The target was the endodeoxyribonuclease RusA.

Target sequence: MAKIWKYTIDLPPMGTPRPRTRRLDDGRTITYYDRAYSEYLDAIQARLIRDKAINDDFFDVVNTELGVKAEVMFYVQAPRSQNRLKKLTRTTAPDIDNLLKAVLDGIFRGLEVKDSRIAMVSMAKFQEIDNPRTEIVLRGIE

Starting antibody Fv, with heavy (HC) and light (LC) chains each numbered sequentially: VH: QVQLVQSGAEVKKPGASVKVSCKAFGYTFTEDNIHWVRQAPGQGLEWVGWINPEYGFTNYAQKFQGRVTMTRDTSISTAYMELSRLRSDDTAVYYCAREDSDIRALDIWGQGTMVTVSS VL: DIQMTQSPSSVSASVGDRVTIACRASESIDYALNWYQQRPGKAPQLLIYAASQLQSGVPSRFSGSGSGTDFTLTINSLQPEDFATYYCQQDKRSPLTFGGGTKLEIK

In silico complex, binder last:
């Protein structure tokens, strides 16, 4: 009996950028990310809250004893100047592993349960002109 | 030489739309964010929103939500801001500005585009 | 939204004077405060980022200080080209709000 959680993030997919560091005059060394990344994570979290998506079904899935399989489809923004796609798969940046890290960082942000519960992943990277998005299925492993 | 060059002045009637362009030179357009800031005659600076050129991600000030659209064309290193349902209090100079990702501040500004809304 | 309050709204000073401009945030922004100079008829130019860091090419007579909610821009030994309007801006989170500005005029 598979437990399933589904969600669509209606934002252009963004990959985790390299972290940056700065030494302050008070001796602290801080690590930070580009503003686009932090606001992308905030926007994911705002959507999850608006939709009440982090619910009992979510926790039922992520607390499955054997862990979770994540199935993720990325529809990466293609230039609007294109009037048609040359191909459906995206074979250029951003890297698919950076896309996955960003989405998981956004979904699990501030939760006691961690994305380490994900034991299996399948994912694909596509292009999209008019509807860039991330489609996510979390499935309890039986 | 790092530079942002904006489109020319516009005169519009109330209810119309305006689309201002901002072309980047001398740096990799997709590596830094583009902000739009306006200034009404004799007034201070007002943040409108920003776009990430690489991913197309945007965020707008609440005041402009529903009336502003920010886009870009990475093939010509150009950002755009379109403001619809114009009214007389939208009369302002509209600046684009680059946010340098290392310093997180607006280090390069366009020359500004005057948009005048009058009947 | 984080409100930024600048004071004074204007100040008159002479060449050679020392001027201090204050900026207050409605909540803590840690060090996420930038200063801009706008000369009449020109686009703004970045002076200081991260509260105290001078942008490349900015004269050392400009300095910034503060953290949290209270910030100061100081201009030592004013020059004729420093007569302009100065704006603070928080970059902690969107919307990236500006202060109301401080107009520095020749006495």
């Amino acid at each position: 009996m598979a437990k399933i959680w589904k969600y669509t993030i209606d934002l252009p997919p963004m990959g985790t950028p390299r972290p940056r560091t700065r030494r302050l005059d008070d001796g602290r060394t801080i690590t930070y990310y580009d503003r686009a990344y932090s606001e992308y994570l905030d926007a994911i979290q705002a959507r999850l809250i608006r939709d009440k998506a982090i619910n009992d079904d979510f926790f039922d899935v992520v607390n499955t004893e054997l862990g979770v399989k994540a199935e993720v489809m990325f529809y990466v923004q293609a230039p609007r100047s294109q009037n048609r796609l040359k191909k459906l798969t995206r074979t250029t940046a951003p890297d698919i592993d950076n896309l996955l890290k960003a989405v998981l960082d956004g979904i699990f942000r501030g939760l006691e349960v961690k994305d380490s519960r994900i034991a299996m992943v399948s994912m694909a990277k596509f292009q999209e002109i008019d509807n860039p998005r991330t489609e996510i299925v979390l499935r309890g492993i039986e | 030489q790092v530079q942002l060059v904006q489109s020319g002045a516009e005169v519009k009637k109330p209810g119309a739309s305006v689309k201002v362009s901002c072309k980047a030179f001398g740096y990799t357009f997709t590596e830094d964010n583009i902000h739009w800031v306006r200034q009404a005659p004799g007034q201070g600076l007002e943040w409108v929103g920003w776009i990430n050129p690489e991913y197309g991600f945007t965020n707008y000030a609440q005041k402009f939500q529903g009336r502003v659209t920010m886009t870009r064309d990475t093939s010509i290193s150009t950002a755009y801001m379109e403001l619809s349902r114009l009214r007389s209090d939208d009369t302002a100079v509209y600046y684009c500005a680059r946010e340098d990702s290392d310093i997180r501040a607006l280090d390069i500004w366009g020359q500004g585009t005057m948009v005048t809304v009058s009947s | 939204d984080i409100q930024m309050t600048q004071s004074p709204s204007s100040v008159s000073a002479s060449v050679g004077d020392r001027v201090t401009i204050a900026c207050r945030a409605s909540e803590s922004i840690d060090y996420a405060l930038n200063w801009y100079q706008q000369r009449p008829g020109k686009a703004p130019q970045l002076l200081i980022y991260a509260a105290s860091q001078l942008q490349s090419g900015v004269p050392s007579r400009f300095s910034g200080s503060g953290s949290g909610t209270d910030f100061t821009l100081t201009i030592n030994s004013l020059q004729p080209e420093d007569f302009a309007t100065y704006y603070c801006q928080q970059d902690k989170r969107s919307p990236l709000t500006f202060g109301g500005g401080t107009k520095l005029e020749i006495k």

All the complexes were computed models, and every binding outcome was predicted from them rather than measured.

## Round 1: HC 101 and LC 91

Mutating HC serine 101 to alanine and LC aspartate 91 to tryptophan gave a large predicted regression from the starting design. The serine had hydrogen-bonded to target Arg20, and the aspartate's backbone to target Arg35. The mutant could not be placed reliably. The missing hydroxyl or the bulky indole might have been responsible, and the starting design remained the incumbent.

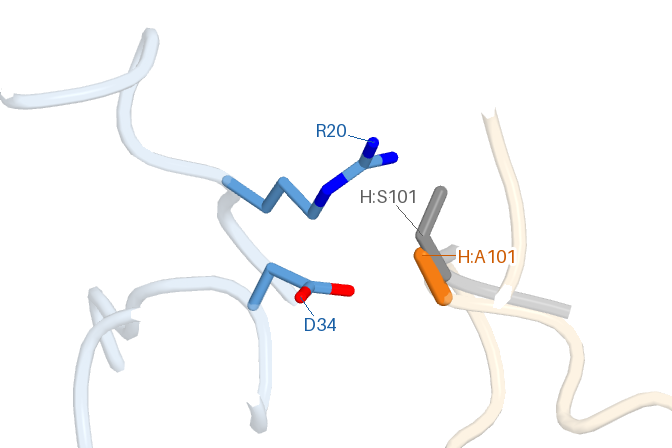
HC serine 101 to alanine, with the old side chain gray, the new one orange, and target Arg20 and Asp34 blue. Only one of the repeated predictions is pictured each time, with dashes for its possible hydrogen bonds; only those that persist from model to model count as bonds in the text.

## Round 2: LC 30 and LC 91

Changing LC aspartates 30 and 91 to serine was predicted to make the binder less potent than the incumbent. LC Ser91 kept the backbone bond to target Arg35, but LC Ser30 lost the salt bridge to target Arg28. The pose shifted: HC Asp32 paired with target Arg20, while HC Tyr55 left target Met14 and Pro94. Removing acids near two arginines plausibly cost more than the rearrangement recovered.

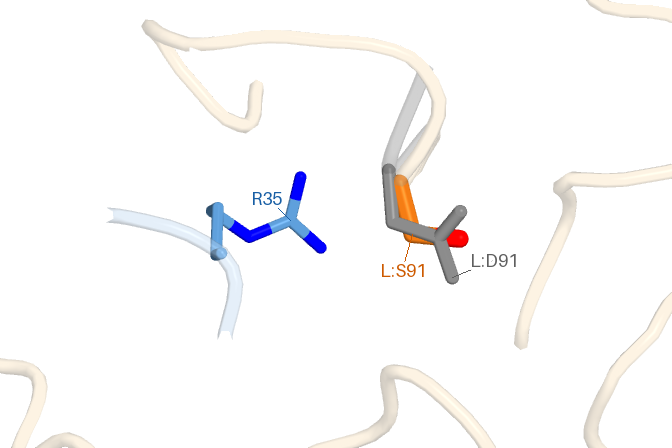
LC aspartate 91 to serine beside target Arg35, with the old binder overlaid on the new pose.

## Round 3: HC 33 and HC 56

Here HC asparagine 33 to serine, with HC glycine 56 to valine, kept predicted binding steady. The serine gave up the asparagine's hydrogen bond to target Asp34, and HC Ser101 released target Arg20. The valine rested against target Gln77, whereas glycine had only grazed target Pro12. New packing may have offset the lost bonds, but neither mutation was kept.

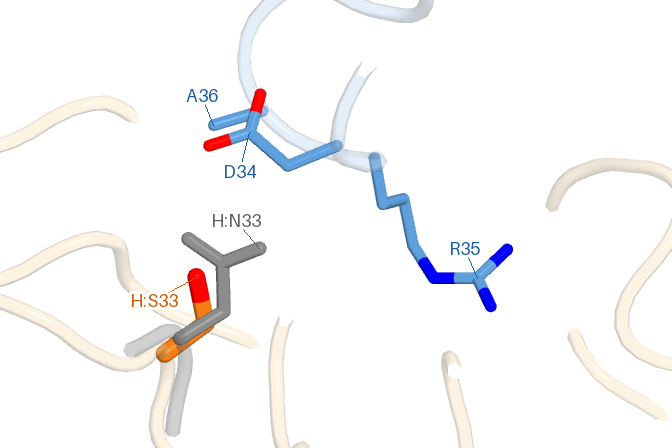
HC asparagine 33 to serine near target Asp34, Arg35 and Ala36.

## Round 4: HC 35 and LC 53

HC histidine 35 to aspartate plus LC glutamine 53 to leucine was a major predicted step back from the incumbent. The histidine had only brushed target Arg35, and the glutamine had hydrogen-bonded to target Asp25. No dependable complex emerged. An acid near arginine sounds attractive, but this HC position is usually partly buried in antibodies, so a charge may have been costly.

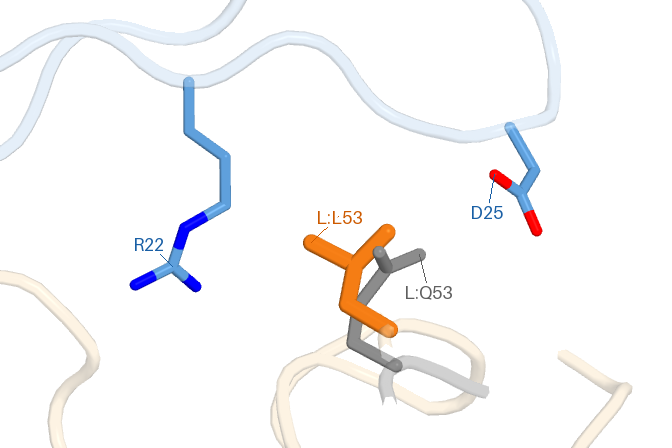
LC glutamine 53 to leucine near target Arg22 and Asp25.

## Round 5: HC 103

HC isoleucine 103 to leucine made the binder more potent in the prediction and became the incumbent. Both residues bonded through their backbone to target Arg22. Elsewhere, HC Asn59 gained packing against target Glu39, HC Ser101 switched from target Arg20 to Asp34, and HC Phe57 left target Leu11. Moving the side-chain branch away from the backbone may have eased the CDR-H3 loop, though the contacts offered no clear explanation.

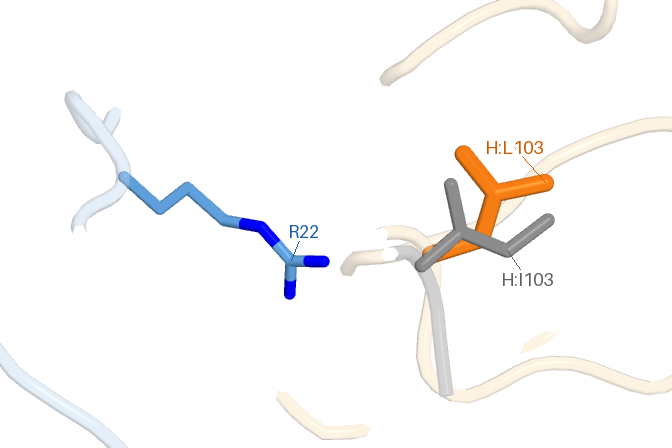
HC isoleucine 103 to leucine beside target Arg22.

## Round 6: HC 57 and LC 91

HC phenylalanine 57 to isoleucine, together with LC aspartate 91 to tyrosine, sharply lowered predicted binding. The phenylalanine had lain against target Met14, Glu39 and Tyr40, and the aspartate's backbone had bonded to target Arg35. As in round 1, an aromatic at LC 91 came with an uncertain placement, suggesting crowding there, although the isoleucine could have contributed.

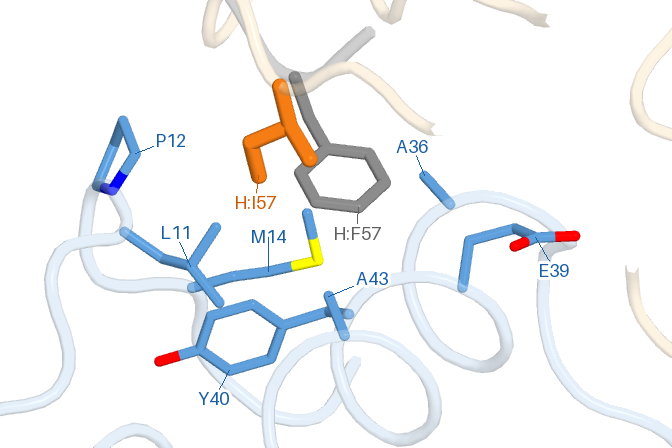
HC phenylalanine 57 to isoleucine among target residues including Met14, Glu39 and Tyr40.

## Round 7: HC 55 and LC 96

With HC tyrosine 55 to glutamine and LC leucine 96 to arginine, predicted binding fell far below the incumbent's. The tyrosine had contacted target Met14 and the leucine target Arg35, and the mutant found no convincing orientation. Glutamine offers methionine less hydrophobic surface, and an arginine could repel target Arg35, so either might have hurt.

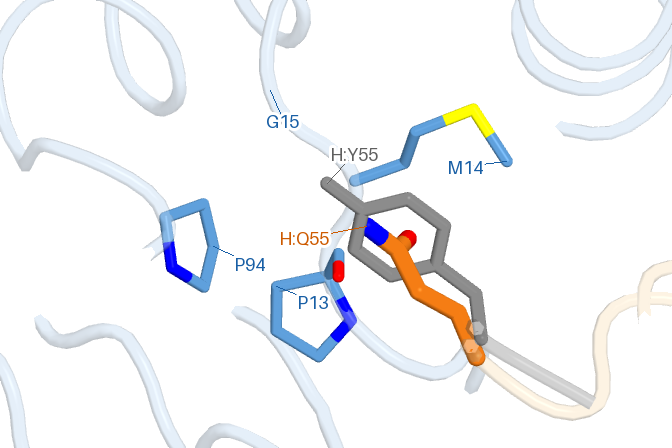
HC tyrosine 55 to glutamine near target Pro13, Met14, Gly15 and Pro94.

## Round 8: LC 53

LC glutamine 53 to phenylalanine was predicted to leave the binder about as potent as the incumbent. A hydrogen bond to target Asp25 gave way to packing against target Arg22, while HC Asn59 stopped packing against target Glu39. Aromatic rings suit arginine, so this looked like an even trade. The incumbent stood.

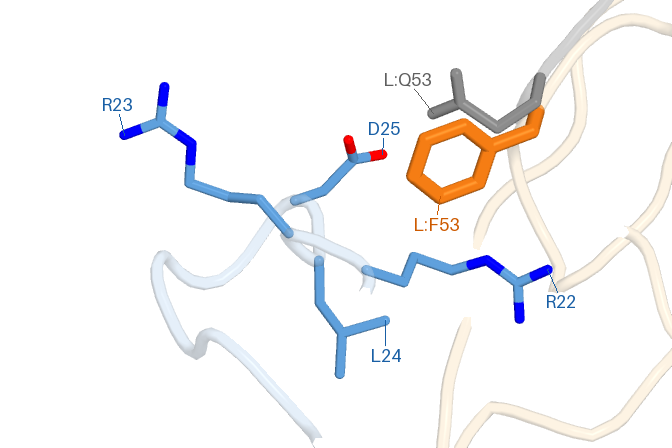
LC glutamine 53 to phenylalanine alongside target Arg22, Arg23, Leu24 and Asp25.

## Round 9: HC 57 and HC 59

Here HC phenylalanine 57 to valine and HC asparagine 59 to tyrosine raised predicted binding, and both were carried forward. The valine kept only the contact with target Met14. The tyrosine lay against target Glu39 without the asparagine's hydrogen bond, and the bonds from HC Trp50 to target Glu39 and HC Ser101 to target Asp34 also went. Relocating the aromatic bulk within CDR-H2 may have improved the fit, but the contacts did not explain the gain, and neither mutation was tested alone.

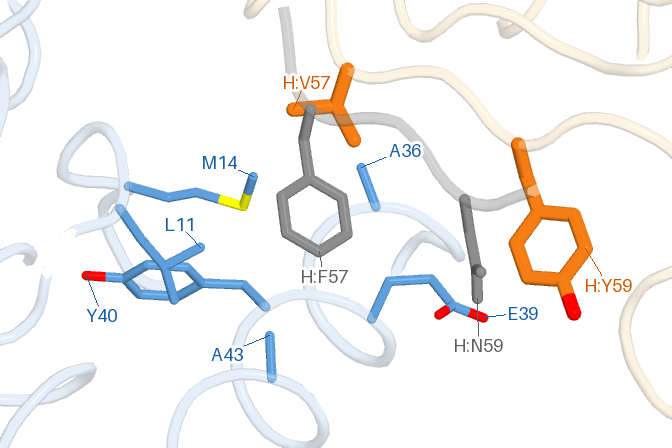
HC phenylalanine 57 to valine and asparagine 59 to tyrosine, with target residues including Met14, Glu39 and Tyr40.

## Round 10: LC 31 and LC 91

LC tyrosine 31 to histidine with LC aspartate 91 to tyrosine produced a steep computed regression. The original tyrosine had leaned on target Leu24, and the aspartate had made its backbone bond to target Arg35. Again a ring at LC 91 accompanied an unreliable model, which strengthened the suspicion of crowding without clearing the histidine.

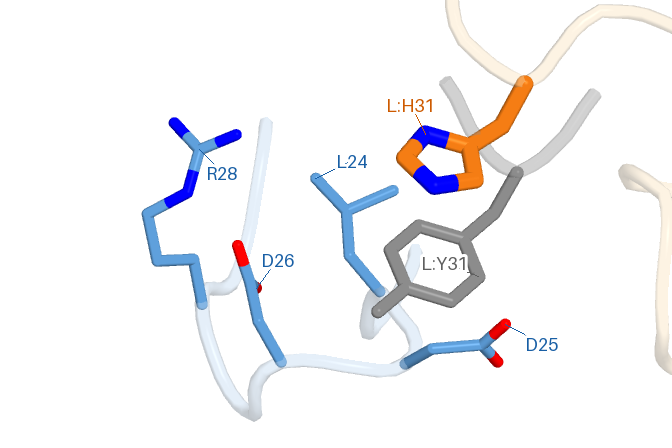
LC tyrosine 31 to histidine near target Leu24, Asp25, Asp26 and Arg28.

## Round 11: HC 57 and LC 31

HC valine 57 to isoleucine and LC tyrosine 31 to lysine rendered the binder much less potent in the model. The isoleucine added target Pro12 to the Met14 contact, and the lysine exchanged packing against target Leu24 for a salt bridge to target Asp25. However, LC Asp30 lost its bridge to target Arg28, and HC Trp50 and Tyr59 no longer packed against target Glu39. Those losses apparently outweighed the local gains.

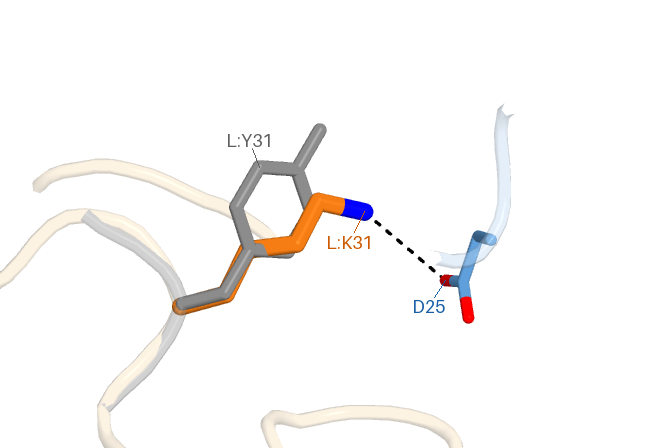
LC tyrosine 31 to lysine beside target Asp25, with the old binder overlaid on the new pose.

## Round 12: HC 33

HC asparagine 33 to tyrosine greatly lowered predicted binding. The tyrosine retained a hydrogen bond to target Asp34, packed against it and target Arg35, and bonded to the backbone of target Ala36. Yet HC Asn52 came off target Ala36, and HC Tyr55 lost both target Met14 and the Gly15 backbone. The ring probably made its contacts by displacing neighboring CDR-H2, consistent with the smaller serine being tolerated in round 3.

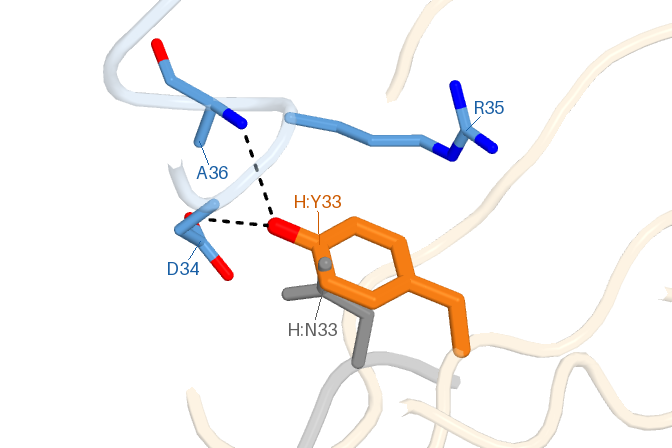
HC asparagine 33 to tyrosine near target Asp34, Arg35 and Ala36.

## Round 13: HC 55 and HC 103

HC tyrosine 55 to phenylalanine plus HC leucine 103 to phenylalanine was a severe predicted setback against the incumbent. The tyrosine had touched target Met14 and bonded to the backbone of target Gly15, while the leucine's backbone had held target Arg22. Without a trustworthy complex, the deleted hydroxyl and the added bulk both remained possible causes.

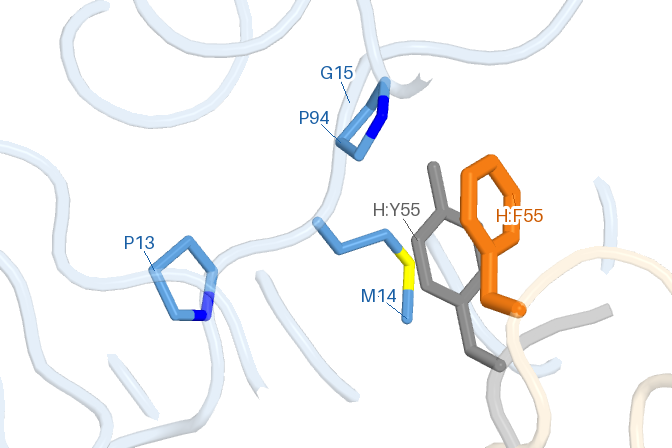
HC tyrosine 55 to phenylalanine near target Pro13, Met14, Gly15 and Pro94.

## Round 14: HC 104 and LC 53

HC arginine 104 to leucine and LC glutamine 53 to phenylalanine were predicted to make the binder more potent, and both were kept. The arginine had contacted target Tyr32 and bonded to the backbone of target Tyr33, but sat close to the positive charge of target Arg35. Leucine preserved the Tyr32 packing without that charge. The phenylalanine again traded target Asp25 for Arg22, while HC Ser101 gained bonds to target Arg20 and LC Ser94 a backbone bond to target Glu39. Since the phenylalanine alone had been neutral on an earlier incumbent, relief of repulsion seemed the likelier explanation, though the leucine was never tested separately.

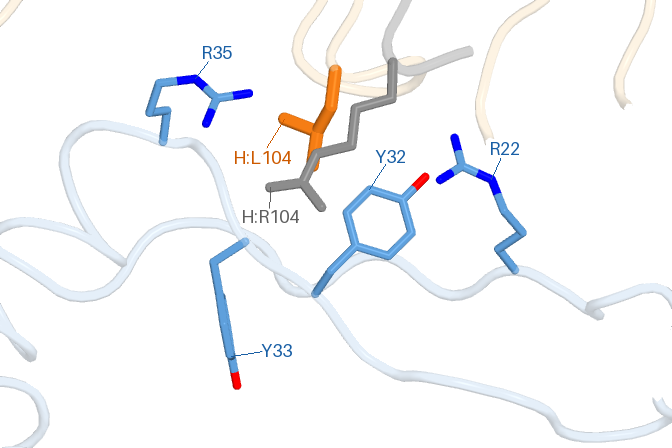
HC arginine 104 to leucine among target Arg22, Tyr32, Tyr33 and Arg35.

## What the predictions favored

The best design came from round 14 and was predicted to bind far better than the start. It carried HC Val57, Tyr59, Leu103 and Leu104, and LC Phe53.

Final sequence: VH: QVQLVQSGAEVKKPGASVKVSCKAFGYTFTEDNIHWVRQAPGQGLEWVGWINPEYGVTYYAQKFQGRVTMTRDTSISTAYMELSRLRSDDTAVYYCAREDSDLLALDIWGQGTMVTVSS VL: DIQMTQSPSSVSASVGDRVTIACRASESIDYALNWYQQRPGKAPQLLIYAASFLQSGVPSRFSGSGSGTDFTLTINSLQPEDFATYYCQQDKRSPLTFGGGTKLEIK

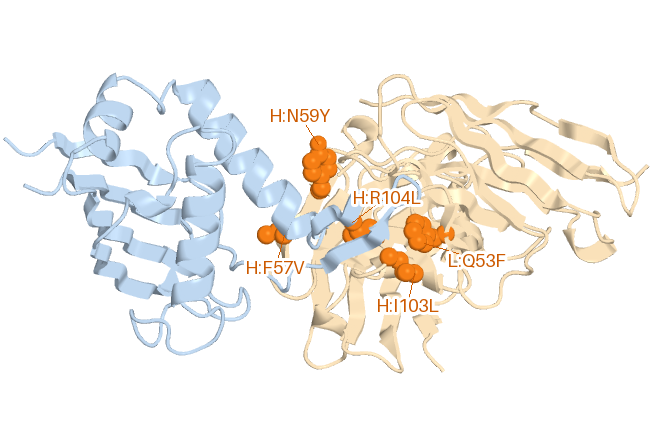
The whole final complex, with the target pale blue, the binder pale orange and the side chains changed from the start as orange spheres.

On this arginine-rich surface, the predictions favored keeping the binder's acids: HC Glu99 against target Arg35, HC Asp102 against target Arg18 and Arg20, and LC Asp30 against target Arg28. Around target Arg35 and Tyr32 they favored uncharged packing from HC Trp50, HC Leu104 and LC Leu96. Small polar residues at HC 33, HC 101 and LC 94 supplied hydrogen bonds to target Asp34, Arg20 and Glu39, respectively.

The preferred CDR-H2 placed HC Tyr55 and Val57 on target Met14 and HC Tyr59 on target Glu39. Leucine was preferred to isoleucine at HC 103, tyrosine at LC 31 suited the target's Leu24 region, and LC 53 accepted glutamine or phenylalanine.

The predictions argued against tyrosine at HC 33 and, less directly because the mutations were paired, against aromatics at LC 91, positive charge near target Arg35, and replacing HC Tyr55 or LC Tyr31. Extra contacts at a mutated residue were a poor guide when its neighbors lost theirs.